# Substitutions in a minibinder against a Bacillota phosphohydrolase

The target, a metal-dependent phosphohydrolase from Bacillota: MDINAAKEFIIKKHKGQIRLGGEAYSSHPIAVAELMRSKALSEETIITALFHDLLEDTDATEEEILDLSNQKVLKAVKLLTKYDGYVMNEYIDNIKMNKTALCVKLADRIHNLRCAIIANEQFKQKYIAETEKYYIPIGEGTIFEQDLLESLVELKKSL

The starting binder, 66 residues long: DLVEAARTPEGRERLLELLDTLGDEPSRPRALRSLRALVARGASPEDQADEVDRHLIYAAAGVDIN

Co-folded model of the target and the binder:
């Protein structure tokens, strides 16, 4: 697998999408992938982080993802994708059962908590509540536990 | 009350109308598909309300951070 080719692919697929702070949307999956790399996680996990929003937010196909990666990456990306009619507990339980998807989702939440500092109060309150209800429990005992707790505390302080 | 609205067929139609009227939100057809699918599968009123609440709050902030 080629991390540079994966980065190029997501930059193309997310082109024109914008984050809350005005930066290109592709900065988000790149930041999540950097969290994977900083924890010395596998190349599969790094590429899963790069790809995690492709099915959710772009016209990328499962075949395109598979061609640039493998079945383990594709499986994790599919678990990370909210399907029509998802129930939050069911979605979180499925992610928890896959180590790659779990690591990526925790890092995804950490990055978004950090970005949410600039969001409005209603958003922050909803995001804090979701993090406490669904993400703190699945983060316990993982390498992301402390980062998740710290990011949550900083968002609470910003209210 | 979103939870109370989700308890009846009439209330669920009002929730769909609320999502549909998020102004110029053509990037949100997934919200409508998801709520329709939740209704069709008989998801609890709490789960339906939570999905609606999340989309309304996130649309107001102008972010896609699901």
């Amino acid at each position: 697998m080629d991390i540079n080719a994966a980065k190029e692919f997501i930059i193309k697929k997310h082109k024109g999408q914008i984050r809350l702070g005005g930066e290109a949307y592709s900065s988000h999956p790149i930041a999540v992938a950097e969290l994977m790399r900083s924890k010395a996680l596998s190349e599969e996990t790094i590429i899963t982080a790069l790809f995690h929003d492709l099915l959710e937010d772009t016209d990328a196909t499962e075949e395109e993802i598979l061609d640039l990666s493998n079945q383990k990456v594709l499986k994790a990306v599919k678990l990370l994708t909210k399907y029509d009619g998802y129930v939050m507990n069911e979605y979180i339980d499925n992610i928890k059962m896959n180590k790659t998807a779990l690591c990526v989702k925790l890092a995804d939440r950490i990055h978004n908590l950090r970005c949410a500092i600039i969001a409005n109060e209603q958003f922050k309150q909803k995001y804090i509540a979701e993090t406490e209800k669904y993400y703190i429990p699945i983060g316990e005992g993982t390498i992301f536990e402390q980062d998740l707790l710290e990011s949550l505390v900083e968002l609470k302080k910003s209210l | 009350d979103l939870v109370e609205a989700a308890r009846t067929p009439e209330g669920r139609e009002r929730l769909l109308e609320l999502l549909d009227t998020l102004g110029d939100e053509p990037s949100r057809p997934r919200a409508l598909r998801s709520l329709r699918a939740l209704v069709a599968r008989g998801a609890s009123p709490e789960d339906q309300a939570d999905e609606v609440d999340r989309h309304l709050i996130y649309a107001a902030a102008g972010v896609d951070i699901n």

Binder helix 3 lay along the target's acidic Glu56 and Asp57 and its loop around Gly85. Helix 4 faced target Tyr86 and the helix bearing Phe123, Lys126 and Glu130, while the C-terminal tail reached target Leu20 and Phe123.

All structures and binding effects here came from computation, not measurement. Each trial made substitutions in the parent, the best binder up to that point.

## Helices 3 and 4

In trial 1, predicted affinity after Arg30Lys/Arg54Tyr stood far below the parent's. Arg30 had formed salt bridges with target Glu56 and Asp57, and Arg54 with target Glu130. Lysine offers fewer hydrogen-bond donors and tyrosine no charge, so either could explain why no reliable pose emerged.

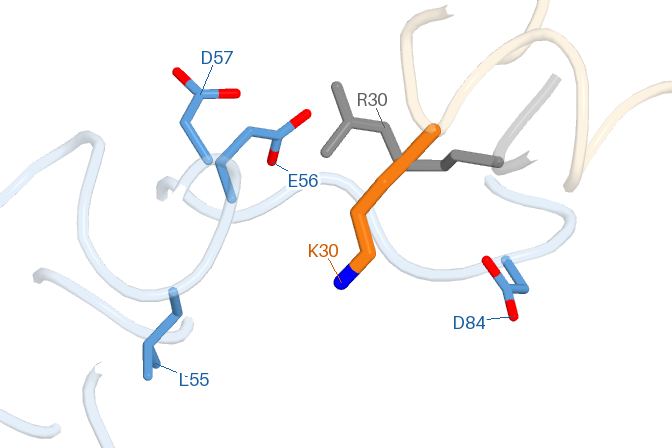
Arg30Lys laid onto the parent's pose near target Glu56 and Asp57, with the old side chain gray, the new one orange and target residues blue. Only one of the repeated predictions is pictured each time, with dashes for its possible hydrogen bonds; the description keeps to bonds found in a majority of the models.

Trial 2, Asp47Ser/Glu51Val, was predicted to bind much more weakly than the parent. Position 47 only grazed target Val87 either way. Glu51 had packed against and hydrogen-bonded to target Tyr86, whereas the short, nonpolar valine found no steady partner, making it the likelier cause.

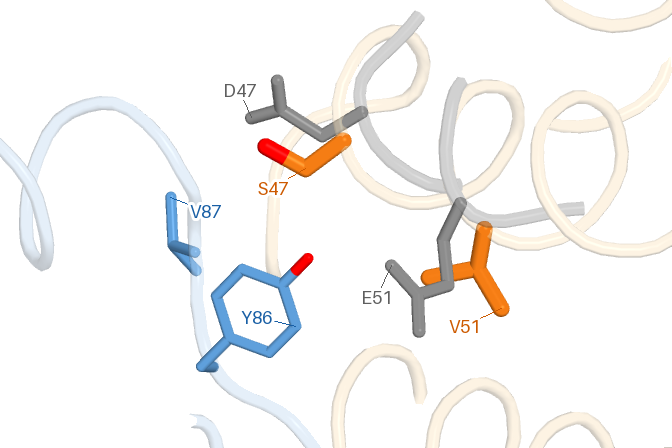
Asp47Ser/Glu51Val beside target Tyr86 and Val87.

In simulations of trial 3, Ile57Val was predicted to bind about as favorably as the parent. Valine, one carbon smaller, still packed against target Gln122, Phe123 and Lys126. The parent kept its isoleucine.

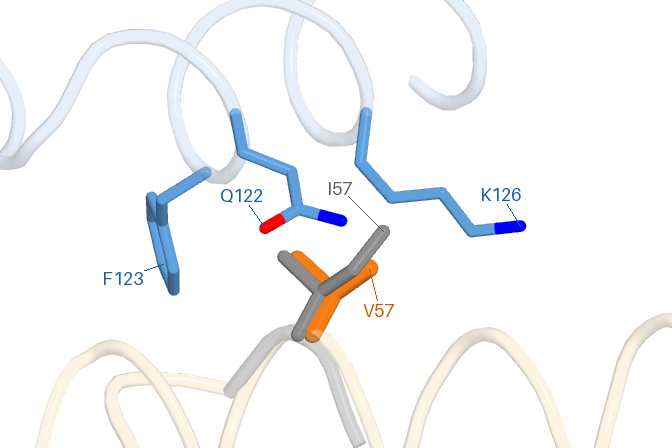
Ile57Val with target Gln122, Phe123 and Lys126.

Leu38Ala, in trial 4, left computed affinity far below the parent's, with no dependable pose. Leucine had rested on target Gly85. Glycine leaves its backbone exposed for a partner to cover, and alanine was probably too short to do so.

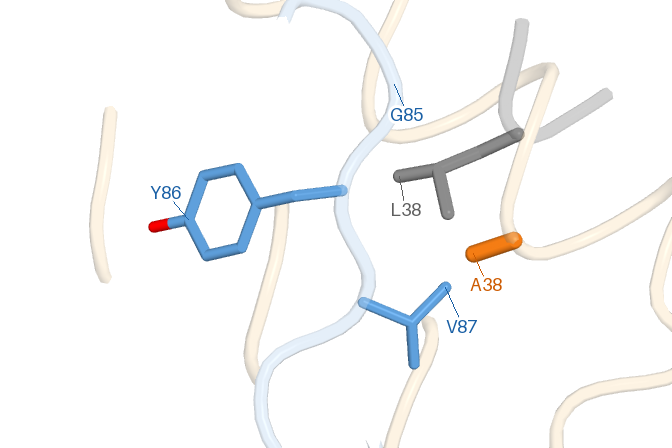
Leu38Ala near target Gly85, Tyr86 and Val87.

Trial 5, Arg33Lys/Asp50Tyr, gave weaker predicted binding than the parent. Lys33 preserved the salt bridge to target Asp84. Tyr50 traded a salt bridge with target Lys126 for packing on Met88 and Tyr134 and a hydrogen bond to Glu130. Binder Arg30 and Ser34 also lost hydrogen bonds to the target backbone, suggesting that helix 3 had shifted.

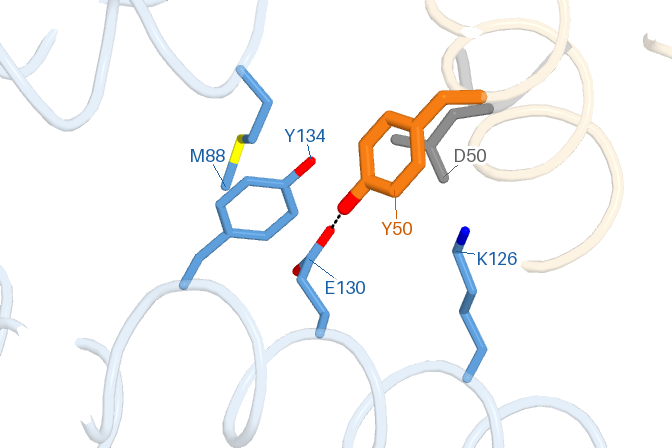
Asp50Tyr among target Met88, Lys126, Glu130 and Tyr134.

## The tail and the helical faces

In trial 6, the modelled Val63Ala variant bound far less favorably than the parent and had no convincing pose. Valine had packed against target Leu20 and Phe123, a hydrophobic patch that a lone methyl group presumably could not cover.

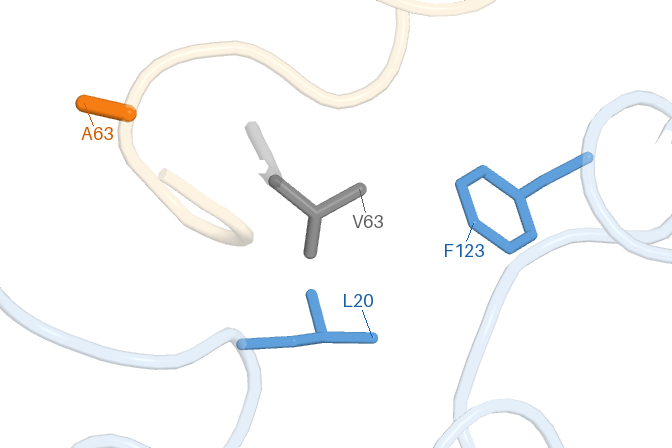
Val63Ala laid onto the parent's pose beside target Leu20 and Phe123.

Predicted affinity after Ala37Gly/Asp50Tyr, trial 7, fell far below the parent's, and the pose was uncertain. Ala37 had packed on target Asp84, and Asp50 had paired with target Lys126. Tyr50 had allowed a pose in trial 5, so suspicion fell on glycine, which removes packing and tends to loosen helices.

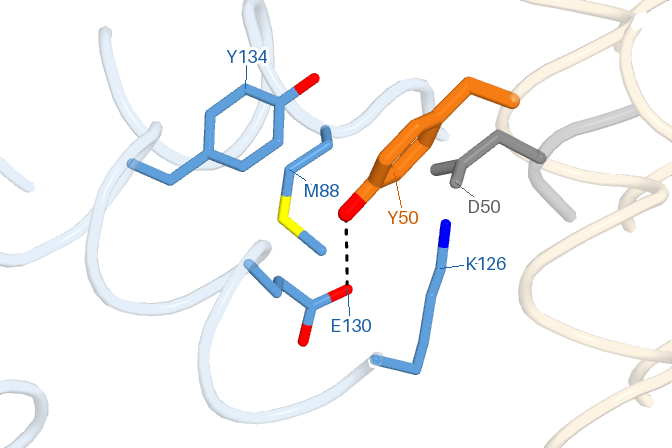
Asp50Tyr with target Met88, Lys126, Glu130 and Tyr134.

Trial 8, Asp50Trp/Val63Lys, was computed to be much weaker than the parent. Tryptophan lay against target Lys126, Glu130, Lys133 and Tyr134 but could form no salt bridge. Lys63 abandoned target Leu20 and Phe123, only skimming Gln17 and Asp57. New contacts from binder Asp64 to target Arg19 and Leu20 apparently did not compensate.

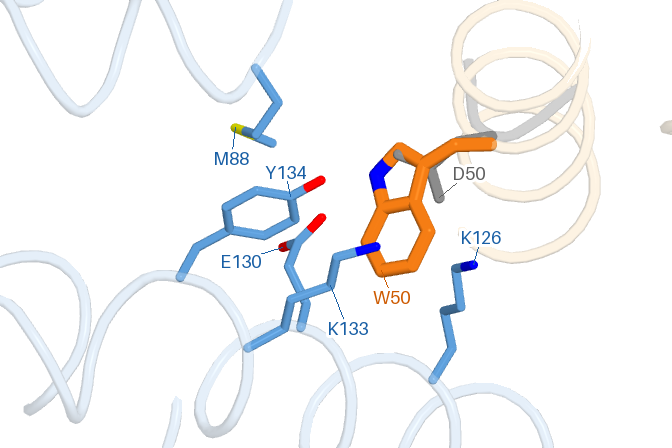
Asp50Trp among target Lys126, Glu130, Lys133 and Tyr134.

In simulations of trial 9, Asp53Glu was predicted to bind more favorably than the parent. Glutamate kept the salt bridge to target Lys126 and also packed against it. The extra methylene probably added contact without sacrificing charge pairing. This variant became the parent.

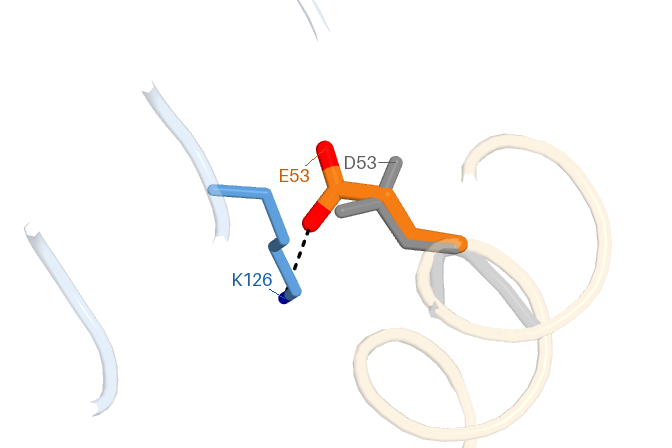
Asp53Glu beside target Lys126.

## The acidic patch and the helix 4 face

In trial 10, Arg30Gly/Asp47Ala put predicted affinity far below the new parent's, with no trustworthy pose. Asp47 had only brushed target Val87, so the likelier culprit was glycine, which erased Arg30's salt bridge to target Glu56 and may have destabilized helix 3.

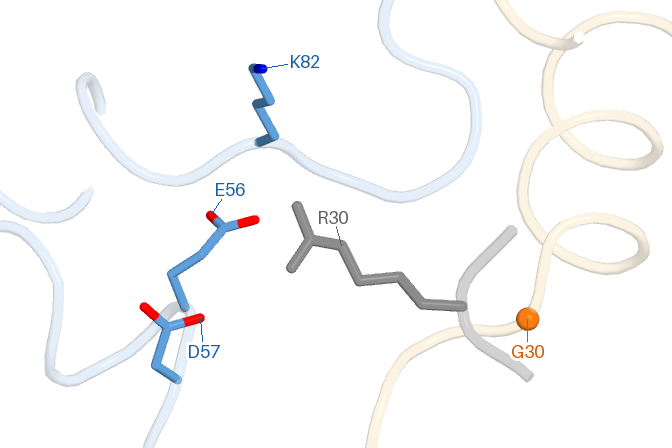
Arg30Gly laid onto the parent's pose near target Glu56, Asp57 and Lys82.

Trial 11 repeated Ile57Val, now predicted to be weaker than the parent. Valine again touched target Gln122, Phe123 and Lys126, but binder Asn66 lost a hydrogen bond to target Asp57. The local contacts did not explain why the outcome differed from trial 3.

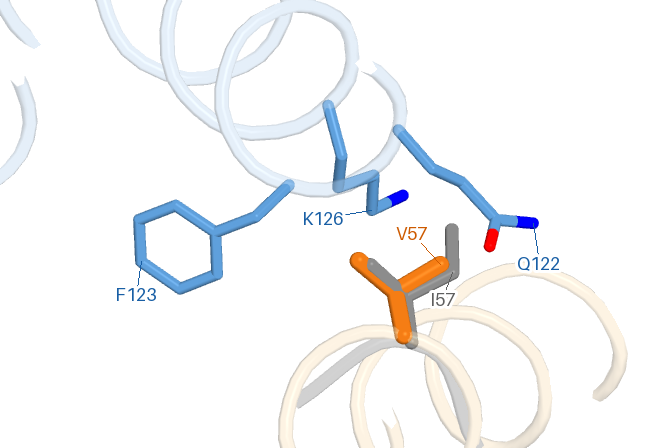
Ile57Val against target Gln122, Phe123 and Lys126.

Leu38Ala returned in trial 12 and was computed to bind far less favorably than the parent. Once more no reliable pose emerged, supporting the inference that target Gly85 needed leucine's bulk against it.

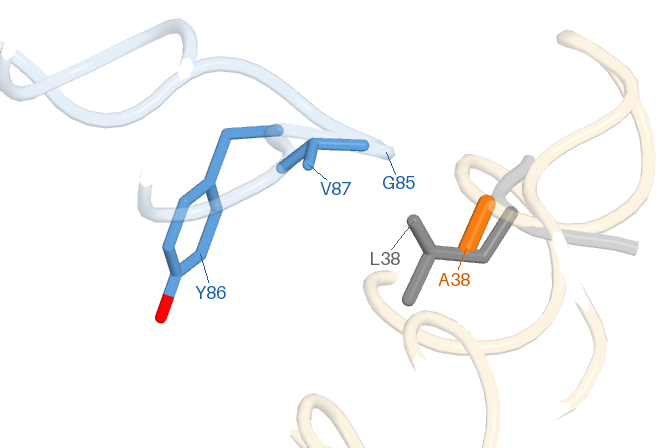
Leu38Ala with target Gly85, Tyr86 and Val87.

Computed affinity after Arg54Tyr/Val63Leu, trial 13, stood far below the parent's, without a credible pose. Arg54 had linked target Tyr86 and Glu130, despite the like charges of Lys82 and Lys126 nearby. Tyrosine removed its salt bridge, while leucine may have fitted poorly against target Leu20 and Phe123. Their effects could not be separated.

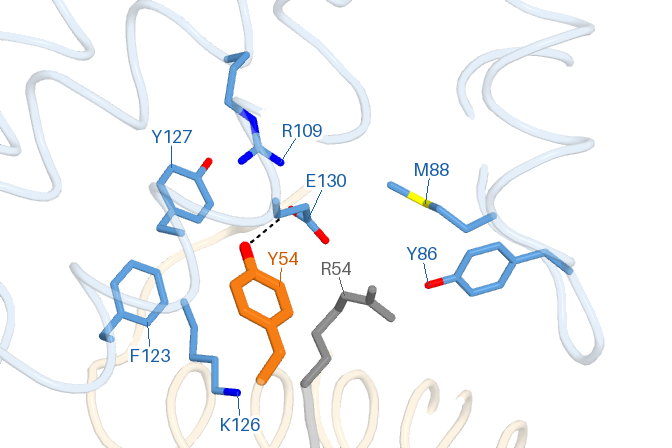
Arg54Tyr near target Tyr86, Lys126, Tyr127 and Glu130.

Trial 14, Arg33Tyr/Arg54Tyr, gave much weaker predicted binding than the parent. The arginines had paired with target Asp84 and Glu130, respectively, and neutral rings could replace neither charge. As with every Tyr54 variant, the pose was unresolved, though that substitution was never tested alone.

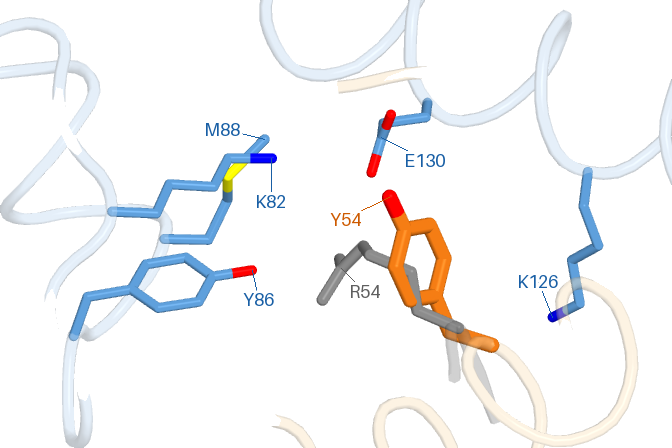
Arg54Tyr among target Lys82, Tyr86, Lys126 and Glu130.

## The C-terminus and its surroundings

In trial 15, the Asn66Ser variant was predicted to bind less favorably than the parent. Asparagine had packed on target Glu56 and hydrogen-bonded to Asp57 and, through its backbone, Lys105. The shorter serine made only glancing contacts, and binder Arg30 lost its salt bridge to target Glu56. Either loss may have contributed.

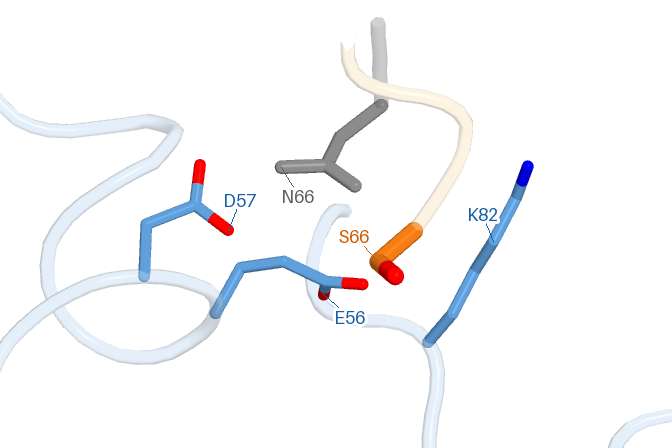
Asn66Ser near target Glu56, Asp57 and Lys82, with the old binder laid onto the new pose.

Predicted affinity after Arg30Lys/Ala61Leu, trial 16, was far below the parent's, and no pose was dependable. Ala61 had sat against target Phe123, where leucine may have been too bulky. Lysine may also have been a poor stand-in for Arg30 at target Glu56.

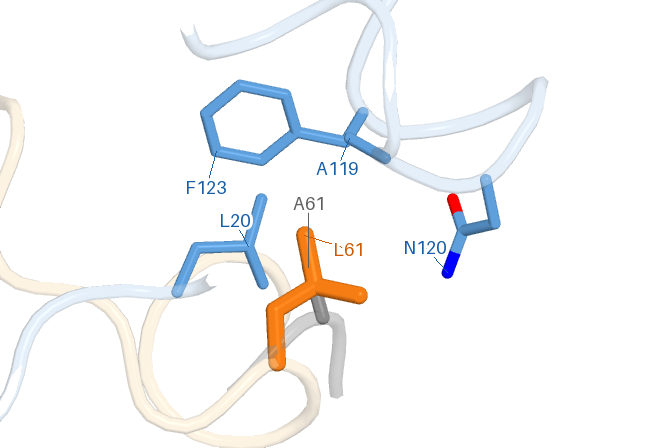
Ala61Leu near target Leu20, Asn120 and Phe123.

Trial 17, Pro26Arg/Ile65Phe, was predicted to bind more strongly than the parent. Position 26 went from no steady contact to grazing target Gln17. Phe65 retained isoleucine's packing on target Asn112, Phe123 and Tyr127 and also reached Arg19, Cys115 and Ala116. The broad ring plausibly filled this pocket better, although neither substitution was isolated. Both entered the parent.

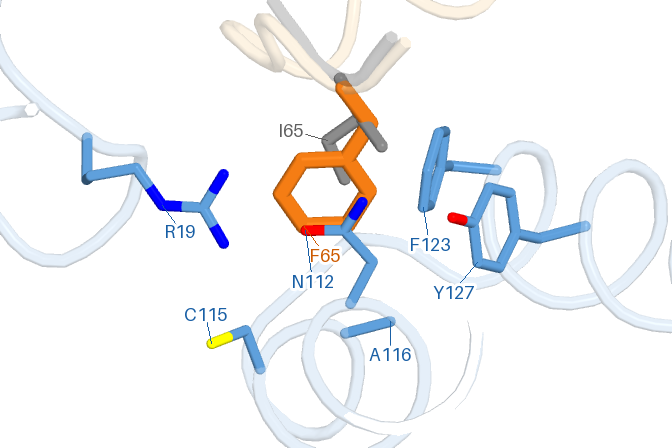
Ile65Phe among target Arg19, Asn112, Cys115, Ala116, Phe123 and Tyr127.

In simulations of trial 18, His55Tyr/Asn66Ser was computed to bind about as favorably as the parent, which was retained. Neither residue at 55 held a steady target contact. Ser66 kept only the backbone hydrogen bond to target Lys105, losing contacts with Asp53, Glu56, Asp57 and Lys82. A new hydrogen bond from binder Arg26 to the target's Asp57 backbone may have offset this.

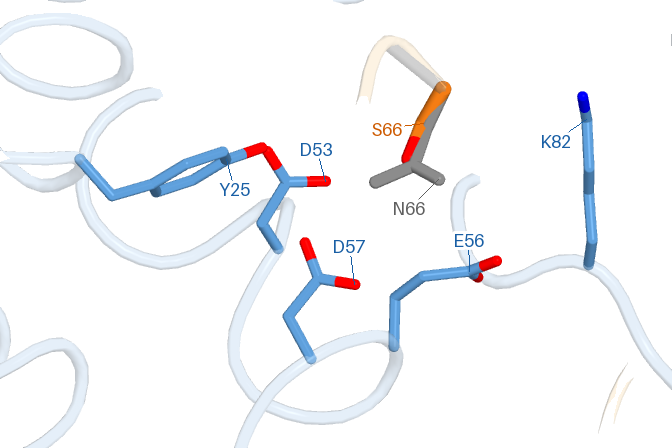
Asn66Ser near target Asp53, Glu56, Asp57 and Lys82.

## The whole interface

The best design carried Pro26Arg/Asp53Glu/Ile65Phe, had a confidently modelled interface and was predicted to bind better than the start.

Its sequence: DLVEAARTPEGRERLLELLDTLGDERSRPRALRSLRALVARGASPEDQADEVERHLIYAAAGVDFN

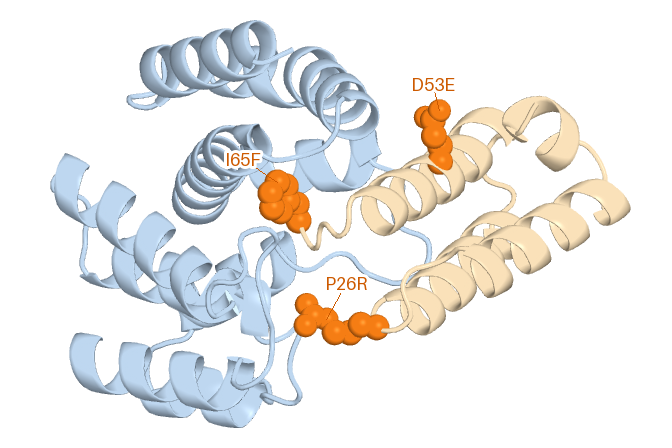
The final complex, with the target pale blue, the binder pale orange and side chains that differ from the start as orange spheres.

The predictions favored hydrophobic side chains of the right size. The clearest cases were binder Leu38 over target Gly85 and Val63 against target Leu20 and Phe123, where alanine was very costly. Binder Ile57, Tyr58, Ala61 and Phe65 also surrounded target Phe123, with the evidence for an aromatic ring at 65 coming from a paired substitution.

They also favored complementary charges, most directly glutamate at binder position 53 against target Lys126. Paired trials supported keeping binder Arg30 against target Glu56 and Asp57, Arg54 against target Glu130, a positive residue at 33 against target Asp84, and Glu51 on target Tyr86. Asparagine at 66 suited its polar surroundings, though serine was tolerated in one combination.

The changes to avoid, by these predictions, were trimming the hydrophobic contacts, putting glycine into helix 3, and trading salt bridges for aromatic rings, even where the rings found new surface to touch.